The starting design was a 91-residue helical minibinder, modelled against a YCII-related domain-containing protein from Actinomycetota.

Target: MKYAMLIYGDDSQWVDLPGEEKVKLRAEEMPRWVALFEELQKADPDVSGHELDGRTTAKVVRVRDGERIVTDGPFAETKEVVGGVFLADLPDLDEAIRLASQIPVAEMGSIEIRPVVQ

Starting binder: SDLEEIAELVAKFYPMARLGGKRFGKDFVENLPPEAREEAKRLLREKLKESPLIREVLDDAVASGDPNVVESFIYAALAAIGYFLYKKAQQ

This is the structural model for those sequences.
């Protein structure tokens, strides 16, 4: 069954860190990301993944009474915004939860897992 | 050897850079100290001459016909070398 894994995080503290600290944190995460991507590709060779740009690039579009309304940023005043997505065909929800728990962002943010219809 | 370890890291980082975005490619490389970035570039040029594995991954990226895929390879390779240098310095 195909699942969407929506990665929600708050990187406001990350952007202000010194470059040396950024390198340290990323290097500590790299073996975990490598292991995760190897598992995702073994489960679904056609797995897709995309990192989204920061919250300040977001636009919200609505149409009301035939009029287009465009506003900046994520809709709500939230600490966590979607920053990435994986789409993967996995055996079941338990496997999706197991893999999502290995995403490093899950320790400080959230991973929302939703089955894709059909 | 260092050369073999680097080549293996490049092969592992390339899919990660393609799927995970700039977090582990471009951003990692750009935050390295300048001297580490230049050393990574030097090693990449040297490794392309000496490693069939690195050449295979580069050839795959070139065969895609998409310059963004080739750019992803370059950043993944630099990130892999930078990671190797970082881990070595931690010992």
């Amino acid at each position: 069954m195909k699942y969407a894994m929506l990665i929600y995080g708050d990187d406001s503290q990350w952007v202000d860190l010194p470059g040396e600290e950024k390198v340290k944190l990323r290097a500590e995460e790299m073996p975990r990301w490598v292991a995760l991507f190897e598992e995702l590709q073994k489960a679904d060779p056609d797995v897709s993944g995309h990192e989204l740009d920061g919250r300040t690039t977001a636009k919200v579009v609505r149409v009301r009474d035939g009029e287009r309304i465009v506003t900046d940023g994520p809709f709500a005043e939230t600490k966590e915004v979607v920053g990435g997505v994986f789409l993967a065909d996995l055996p079941d929800l338990d496997e999706a939860i197991r893999l999502a728990s290995q995403i490093p962002v899950a320790e400080m943010g959230s991973i929302e897992i939703r089955p894709v219809v059909q | 050897s260092d050369l073999e370890e680097i080549a293996e890291l490049v092969a592992k980082f390339y899919p990660m850079a393609r799927l995970g975005g700039k977090r582990f490619g471009k951003d990692f490389v750009e935050n390295l100290p300048p001297e580490a970035r230049e050393e990574a570039k030097r090693l990449l040029r040297e490794k392309l001459k000496e490693s069939p594995l690195i050449r295979e991954v580069l050839d795959d990226a070139v065969a895609s016909g998409d310059p963004n895929v080739v750019e992803s390879f370059i950043y993944a390779a630099l990130a892999a070398i930078g990671y190797f240098l970082y881990k070595k310095a931690q010992q």

The binder lay along the target's helical stretch from G19 to Q41 and reached the neighboring strand. Its first helix (K12, F13, M16, L19) covered target M30, W33, V34 and F37. Its second helix set F24 and F28 around target R26 and M30, while its fifth put Y83 and Y86 beside target A27.

All structures and binding effects here were computed, not measured. Each mutant was built on the current lead and compared with it. Residues are the binder's unless marked as the target's.

## Mutant 1: F13R+R18D+Y86T

The F13R+R18D+Y86T mutant was predicted to bind far more weakly than the starting design, and could not be placed reliably. F13 had covered target M30 and V34, Y86 had covered target V23 and A27, and R18 had only grazed target G49. Losing aromatic cover on nonpolar surface is a plausible cause, though no mutation was isolated.

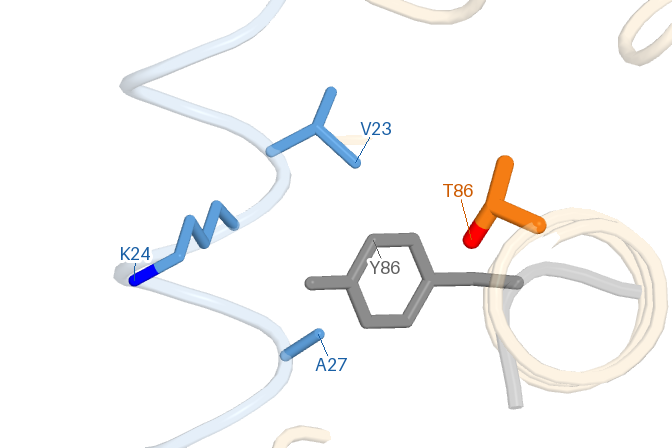
Y86T, laid onto the earlier pose near target V23, K24 and A27, with the old side chain gray, the new one orange and target residues blue. The close-ups each come from a single predicted structure, whose polar contacts are dashed; the description keeps to bonds found in a majority of the models.

## Mutant 2: F28I

With F28I, the binder was expected to bind much less tightly. Isoleucine kept target R26 and M30 but lost target V23 and A27, suggesting that the broad ring was needed to span this patch. A new salt bridge from D27 to target R26 did not compensate.

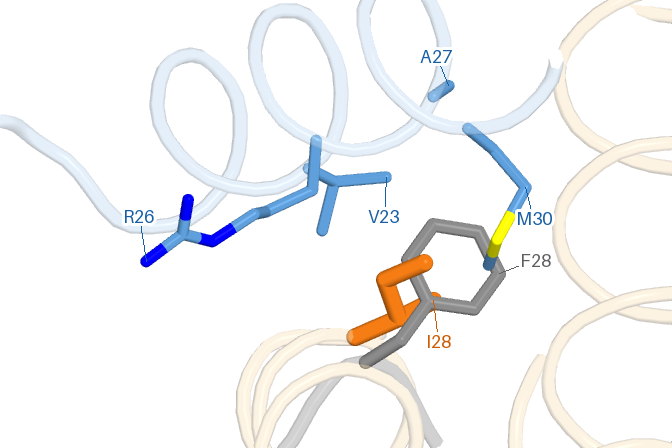
F28I with target V23, R26, A27 and M30.

## Mutant 3: M16W+L19Y+Y83W

For predicted binding, M16W+L19Y+Y83W was neutral. W16 added target M30 and V34, and W83 hydrogen-bonded to the backbone of target A27. Y19, however, kept only target F37, losing target Q41, V47 and S48. Gains and losses may have cancelled, and the lead stayed unchanged.

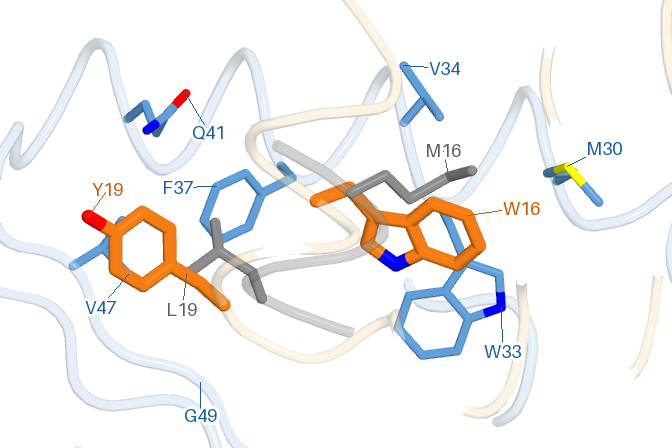
L19Y and M16W with target M30, W33, V34, F37, Q41, V47 and G49.

## Mutant 4: I54V+L58R

The binder with I54V+L58R outbound the starting design in the prediction and became the current lead. Neither position, both in helix 4, made lasting target contact before or after. Elsewhere, P15 gained target F37, while M16, N31 and L32 lost contacts. These shifts do not explain the improvement, which may have been indirect.

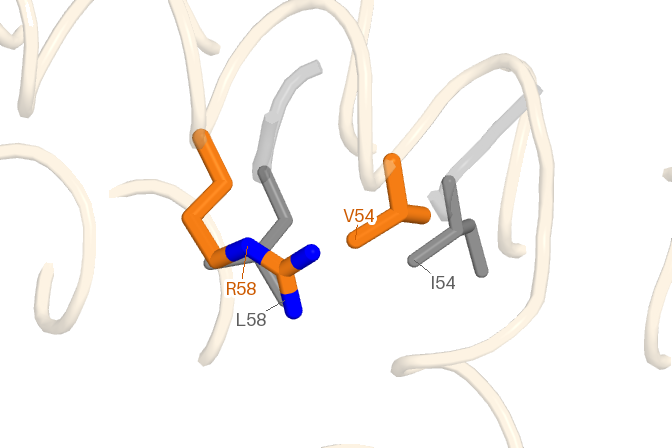
I54V and L58R, with no target residue close enough to draw.

## Mutant 5: P15V

P15V gave weaker predicted binding than the current lead. Proline had rested against target F37 and Q41, whereas valine only brushed the latter. L19 also slipped off target S48 and G49, so proline may have helped position this end of the helix.

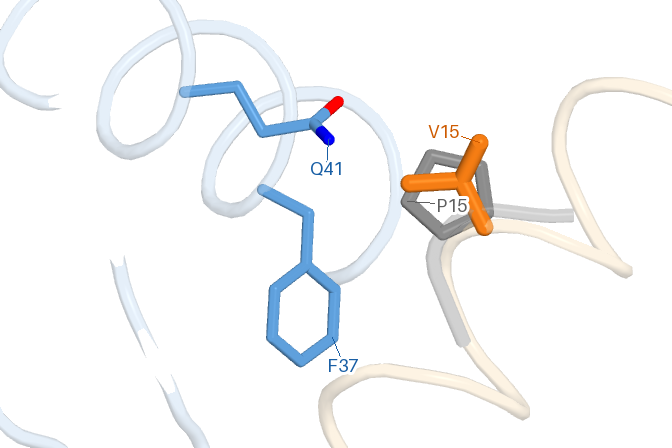
P15V with target F37 and Q41.

## Mutant 6: P15K+Y83W+Y86F

With P15K+Y83W+Y86F, binding was expected to be far looser. W83 again hydrogen-bonded to the backbone of target A27, and F86 added target K24. K15, though, lost target F37 and scarcely reached target Q41. That makes lysine a suspect, but it was not tested alone.

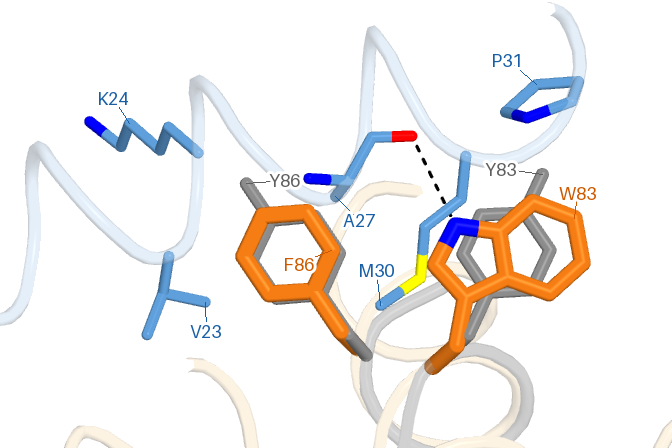
Y83W and Y86F with target V23, K24, A27, M30 and P31.

## Mutant 7: G20A+K22L+F28Y

G20A+K22L+F28Y was strongly detrimental to modelled binding. Positions 20 and 22 stayed at the fringe, near target E51. Y28 lost target A27, as I28 had, and Y86 lost target V23. The hydroxyl may have fitted poorly on this largely nonpolar patch, or alanine may have strained the glycine loop.

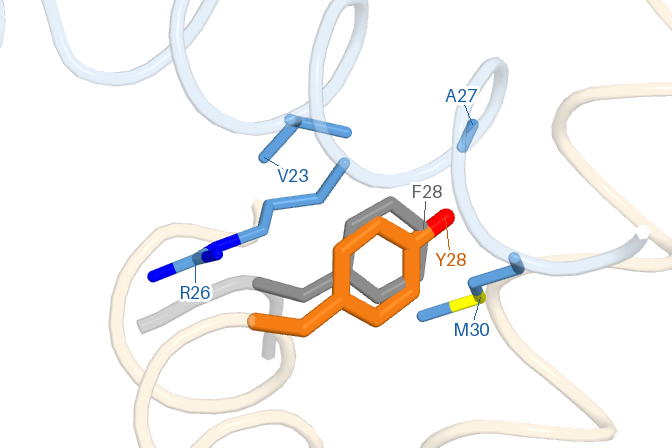
F28Y with target V23, R26, A27 and M30.

## Mutant 8: Y86K

The binder with Y86K fell far short of the current lead in predicted binding, with no dependable pose. Tyrosine had lain over target V23 and A27. A flexible, charged lysine is probably poor cover for these small hydrophobic residues, and the earlier mutant carrying Y86T likewise lacked a reliable pose.

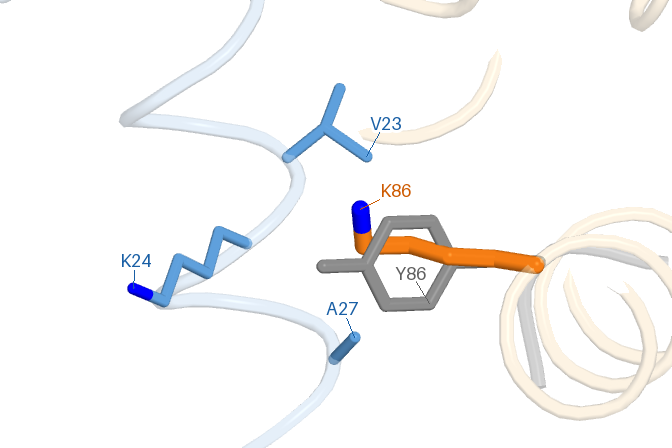
Y86K with target V23, K24 and A27.

## Mutant 9: M16Y+L19Y+A79I

The M16Y+L19Y+A79I mutant was predicted to bind much more weakly. I79 made firmer contact with target M30 than alanine had, and Y16 traded target F37 for target W33. Y19 again kept only target F37, abandoning target Q41 and the strand from V47 to G49. Tyrosine seemed ill-shaped for that corner, though its share of the loss is unknown.

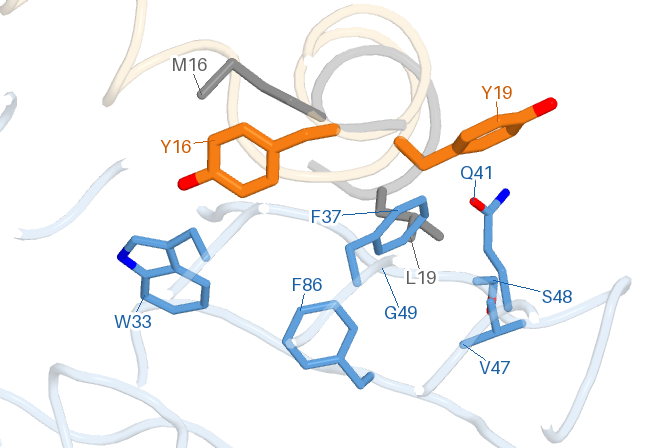
L19Y and M16Y with target W33, F37, Q41, V47, S48, G49 and F86.

## Mutant 10: P15L

With P15L, the binder was expected to bind less tightly. Leucine retained target F37 and Q41, but L19 lost target Q41, S48 and G49. As with P15V, the cost may have come from unseating L19, despite a new backbone hydrogen bond between G20 and target E51.

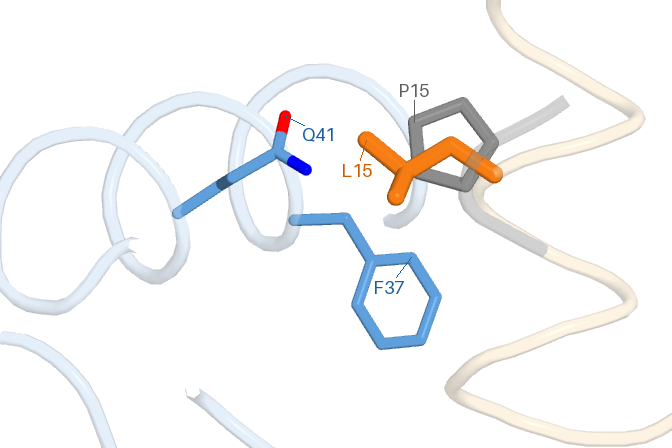
P15L with target F37 and Q41.

## Mutant 11: F13Y+P15T+G21K

F13Y+P15T+G21K was about neutral for computed binding and was not kept. Y13 preserved the contacts with target M30 and V34. T15 lost target F37, and L19 left the target strand. Meanwhile, K21 reached target W33 and F37, which glycine had not, and K12 formed a salt bridge with target E38. These gains possibly offset the losses.

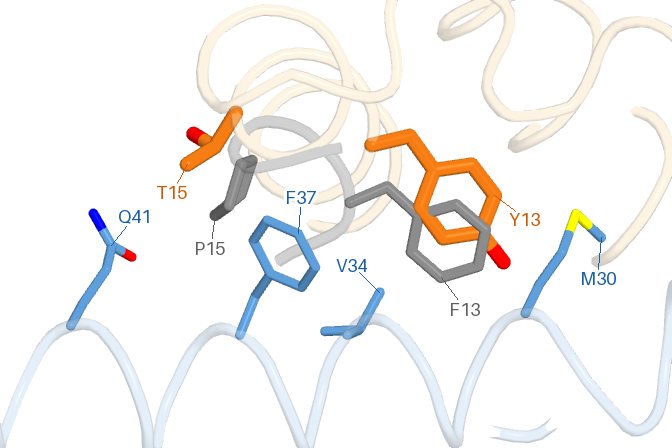
F13Y and P15T with target M30, V34, F37 and Q41.

## Mutant 12: L19V+F24L+Y83F

The binder with L19V+F24L+Y83F underperformed the current lead in the prediction. The shorter V19 lost target Q41 and S48, although its backbone hydrogen-bonded to target G49. L24 exchanged target E29 for target F37, and F83 kept tyrosine's contacts. Smaller side chains at 19 and 24 may have filled the interface less well.

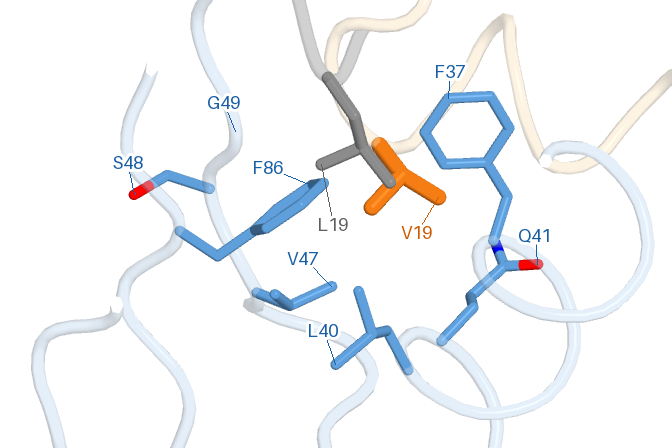
L19V with target F37, L40, Q41, V47, S48, G49 and F86.

## Mutant 13: R23E+F24Y

R23E+F24Y showed far weaker predicted binding than the current lead. R23 had made a backbone hydrogen bond to target E51 and a salt bridge with target D53, and glutamate lost both. Y24 added hydrogen bonds to target E29 and the backbone of target R26. Repulsion from the acidic pair is a likely explanation, although the mutations were not separated.

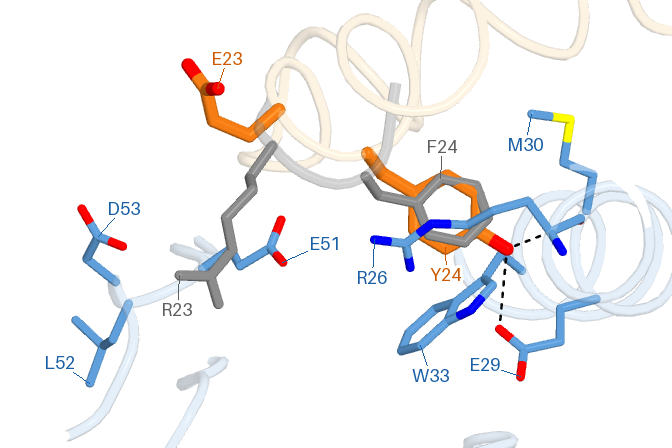
F24Y and R23E with target R26, E29, M30, W33, E51, L52 and D53.

## Mutant 14: L19I

With L19I, looser binding was expected. Isoleucine exchanged target V47 for target F86, while P15 lost target F37 and F24 lost target R26. Since the two side chains are isomers, shape probably mattered: branching nearer the backbone may have shifted the neighbors.

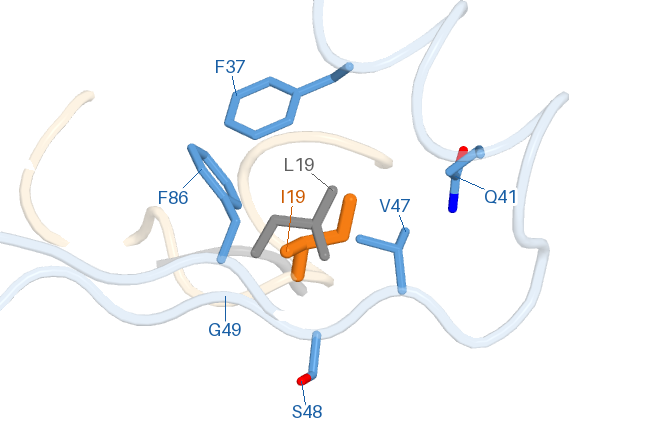
L19I with target F37, Q41, V47, S48, G49 and F86.

## Mutant 15: G25L

For predicted binding, G25L was beneficial, and it joined the lead. Glycine had made no stable target contact, whereas leucine reached target M30. M16 regained target W33, though P15 lost target F37 and Y83 lost target P31. Leucine may have helped both by covering the methionine and by steadying helix 2, since it favors helices more than glycine does.

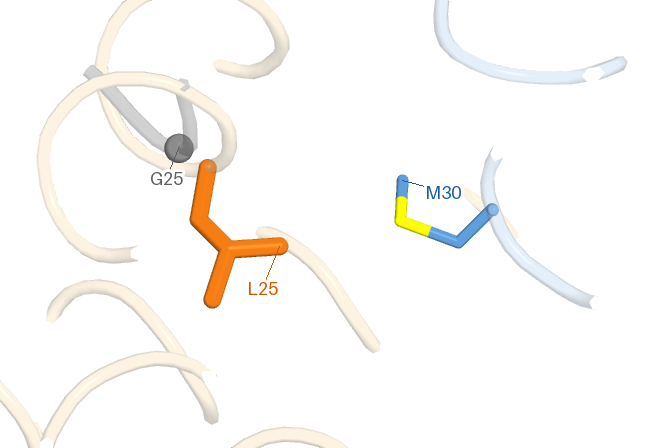
G25L with target M30.

## Mutant 16: P15V+G21K+L85K

The binder with P15V+G21K+L85K was predicted to outbind the current lead and replaced it. K21 again lay against target W33 and F37, where a lysine's long chain and charged tip can suit aromatic rings. V15 kept target Q41, position 85 stayed off the interface, and L25 lost target M30.

P15V alone had been unfavorable, but in this lead proline no longer touched target F37, so there was perhaps less to lose. K21 is a plausible contributor, though none of the three was isolated on this background.

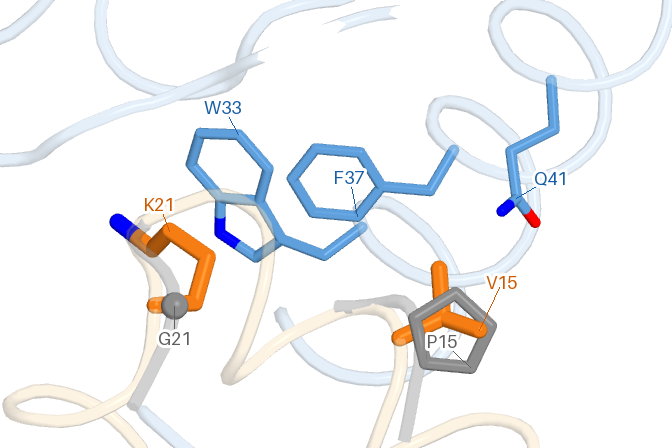
P15V and G21K with target W33, F37 and Q41.

## Mutant 17: Y86F

The Y86F mutant was predicted to bind on par with the current lead, so tyrosine stayed. Phenylalanine retained target V23 and A27 and added target K24. Set beside Y86K, this suggests that the ring mattered and the hydroxyl was dispensable.

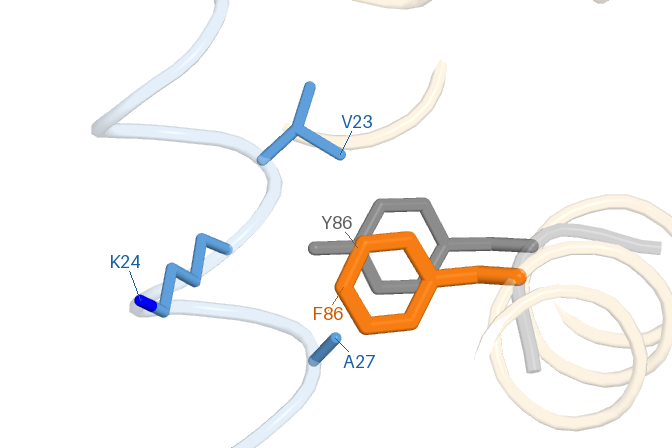
Y86F with target V23, K24 and A27.

## The final design and what the target wants

The best design was mutant 16, carrying P15V+G21K+G25L+I54V+L58R+L85K. Its predicted binding was far stronger than that of the start, with a confidently modelled interface.

Final binder: SDLEEIAELVAKFYVMARLGKKRFLKDFVENLPPEAREEAKRLLREKLKESPLVREVRDDAVASGDPNVVESFIYAALAAIGYFKYKKAQQ

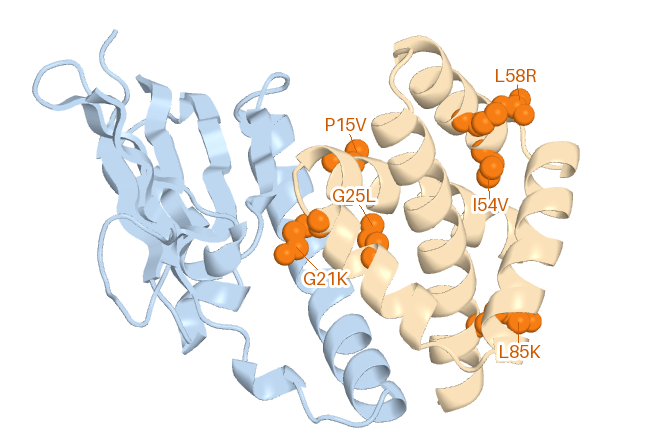
The whole final complex, with the target pale blue, the binder pale orange and side chains that differ from the start as orange spheres.

The predictions favored hydrophobic cover along the target helix from V23 to F37. Single mutations supported phenylalanine at 28, an aromatic ring at 86, leucine at 19 between target F37 and the strand, and leucine over glycine at 25. Aromatic residues at 13, 24 and 83, together with M16, completed that cover, though their roles were less directly tested.

Around this core, the best model had K21 against target W33 and F37, plus complementary charges: R23 with target E51 and D53, K12 with target E38, and D27 with target R26.

The predictions argued against isoleucine at 19 or 28, lysine at 86 and, less conclusively, an acid at 23. Position 15 depended on its surroundings, and changes there were best judged by whether L19 stayed on the target strand. Extra hydrogen bonds alone did not signal a better design, while changes away from the interface, as at 54 and 58, could still improve predicted binding.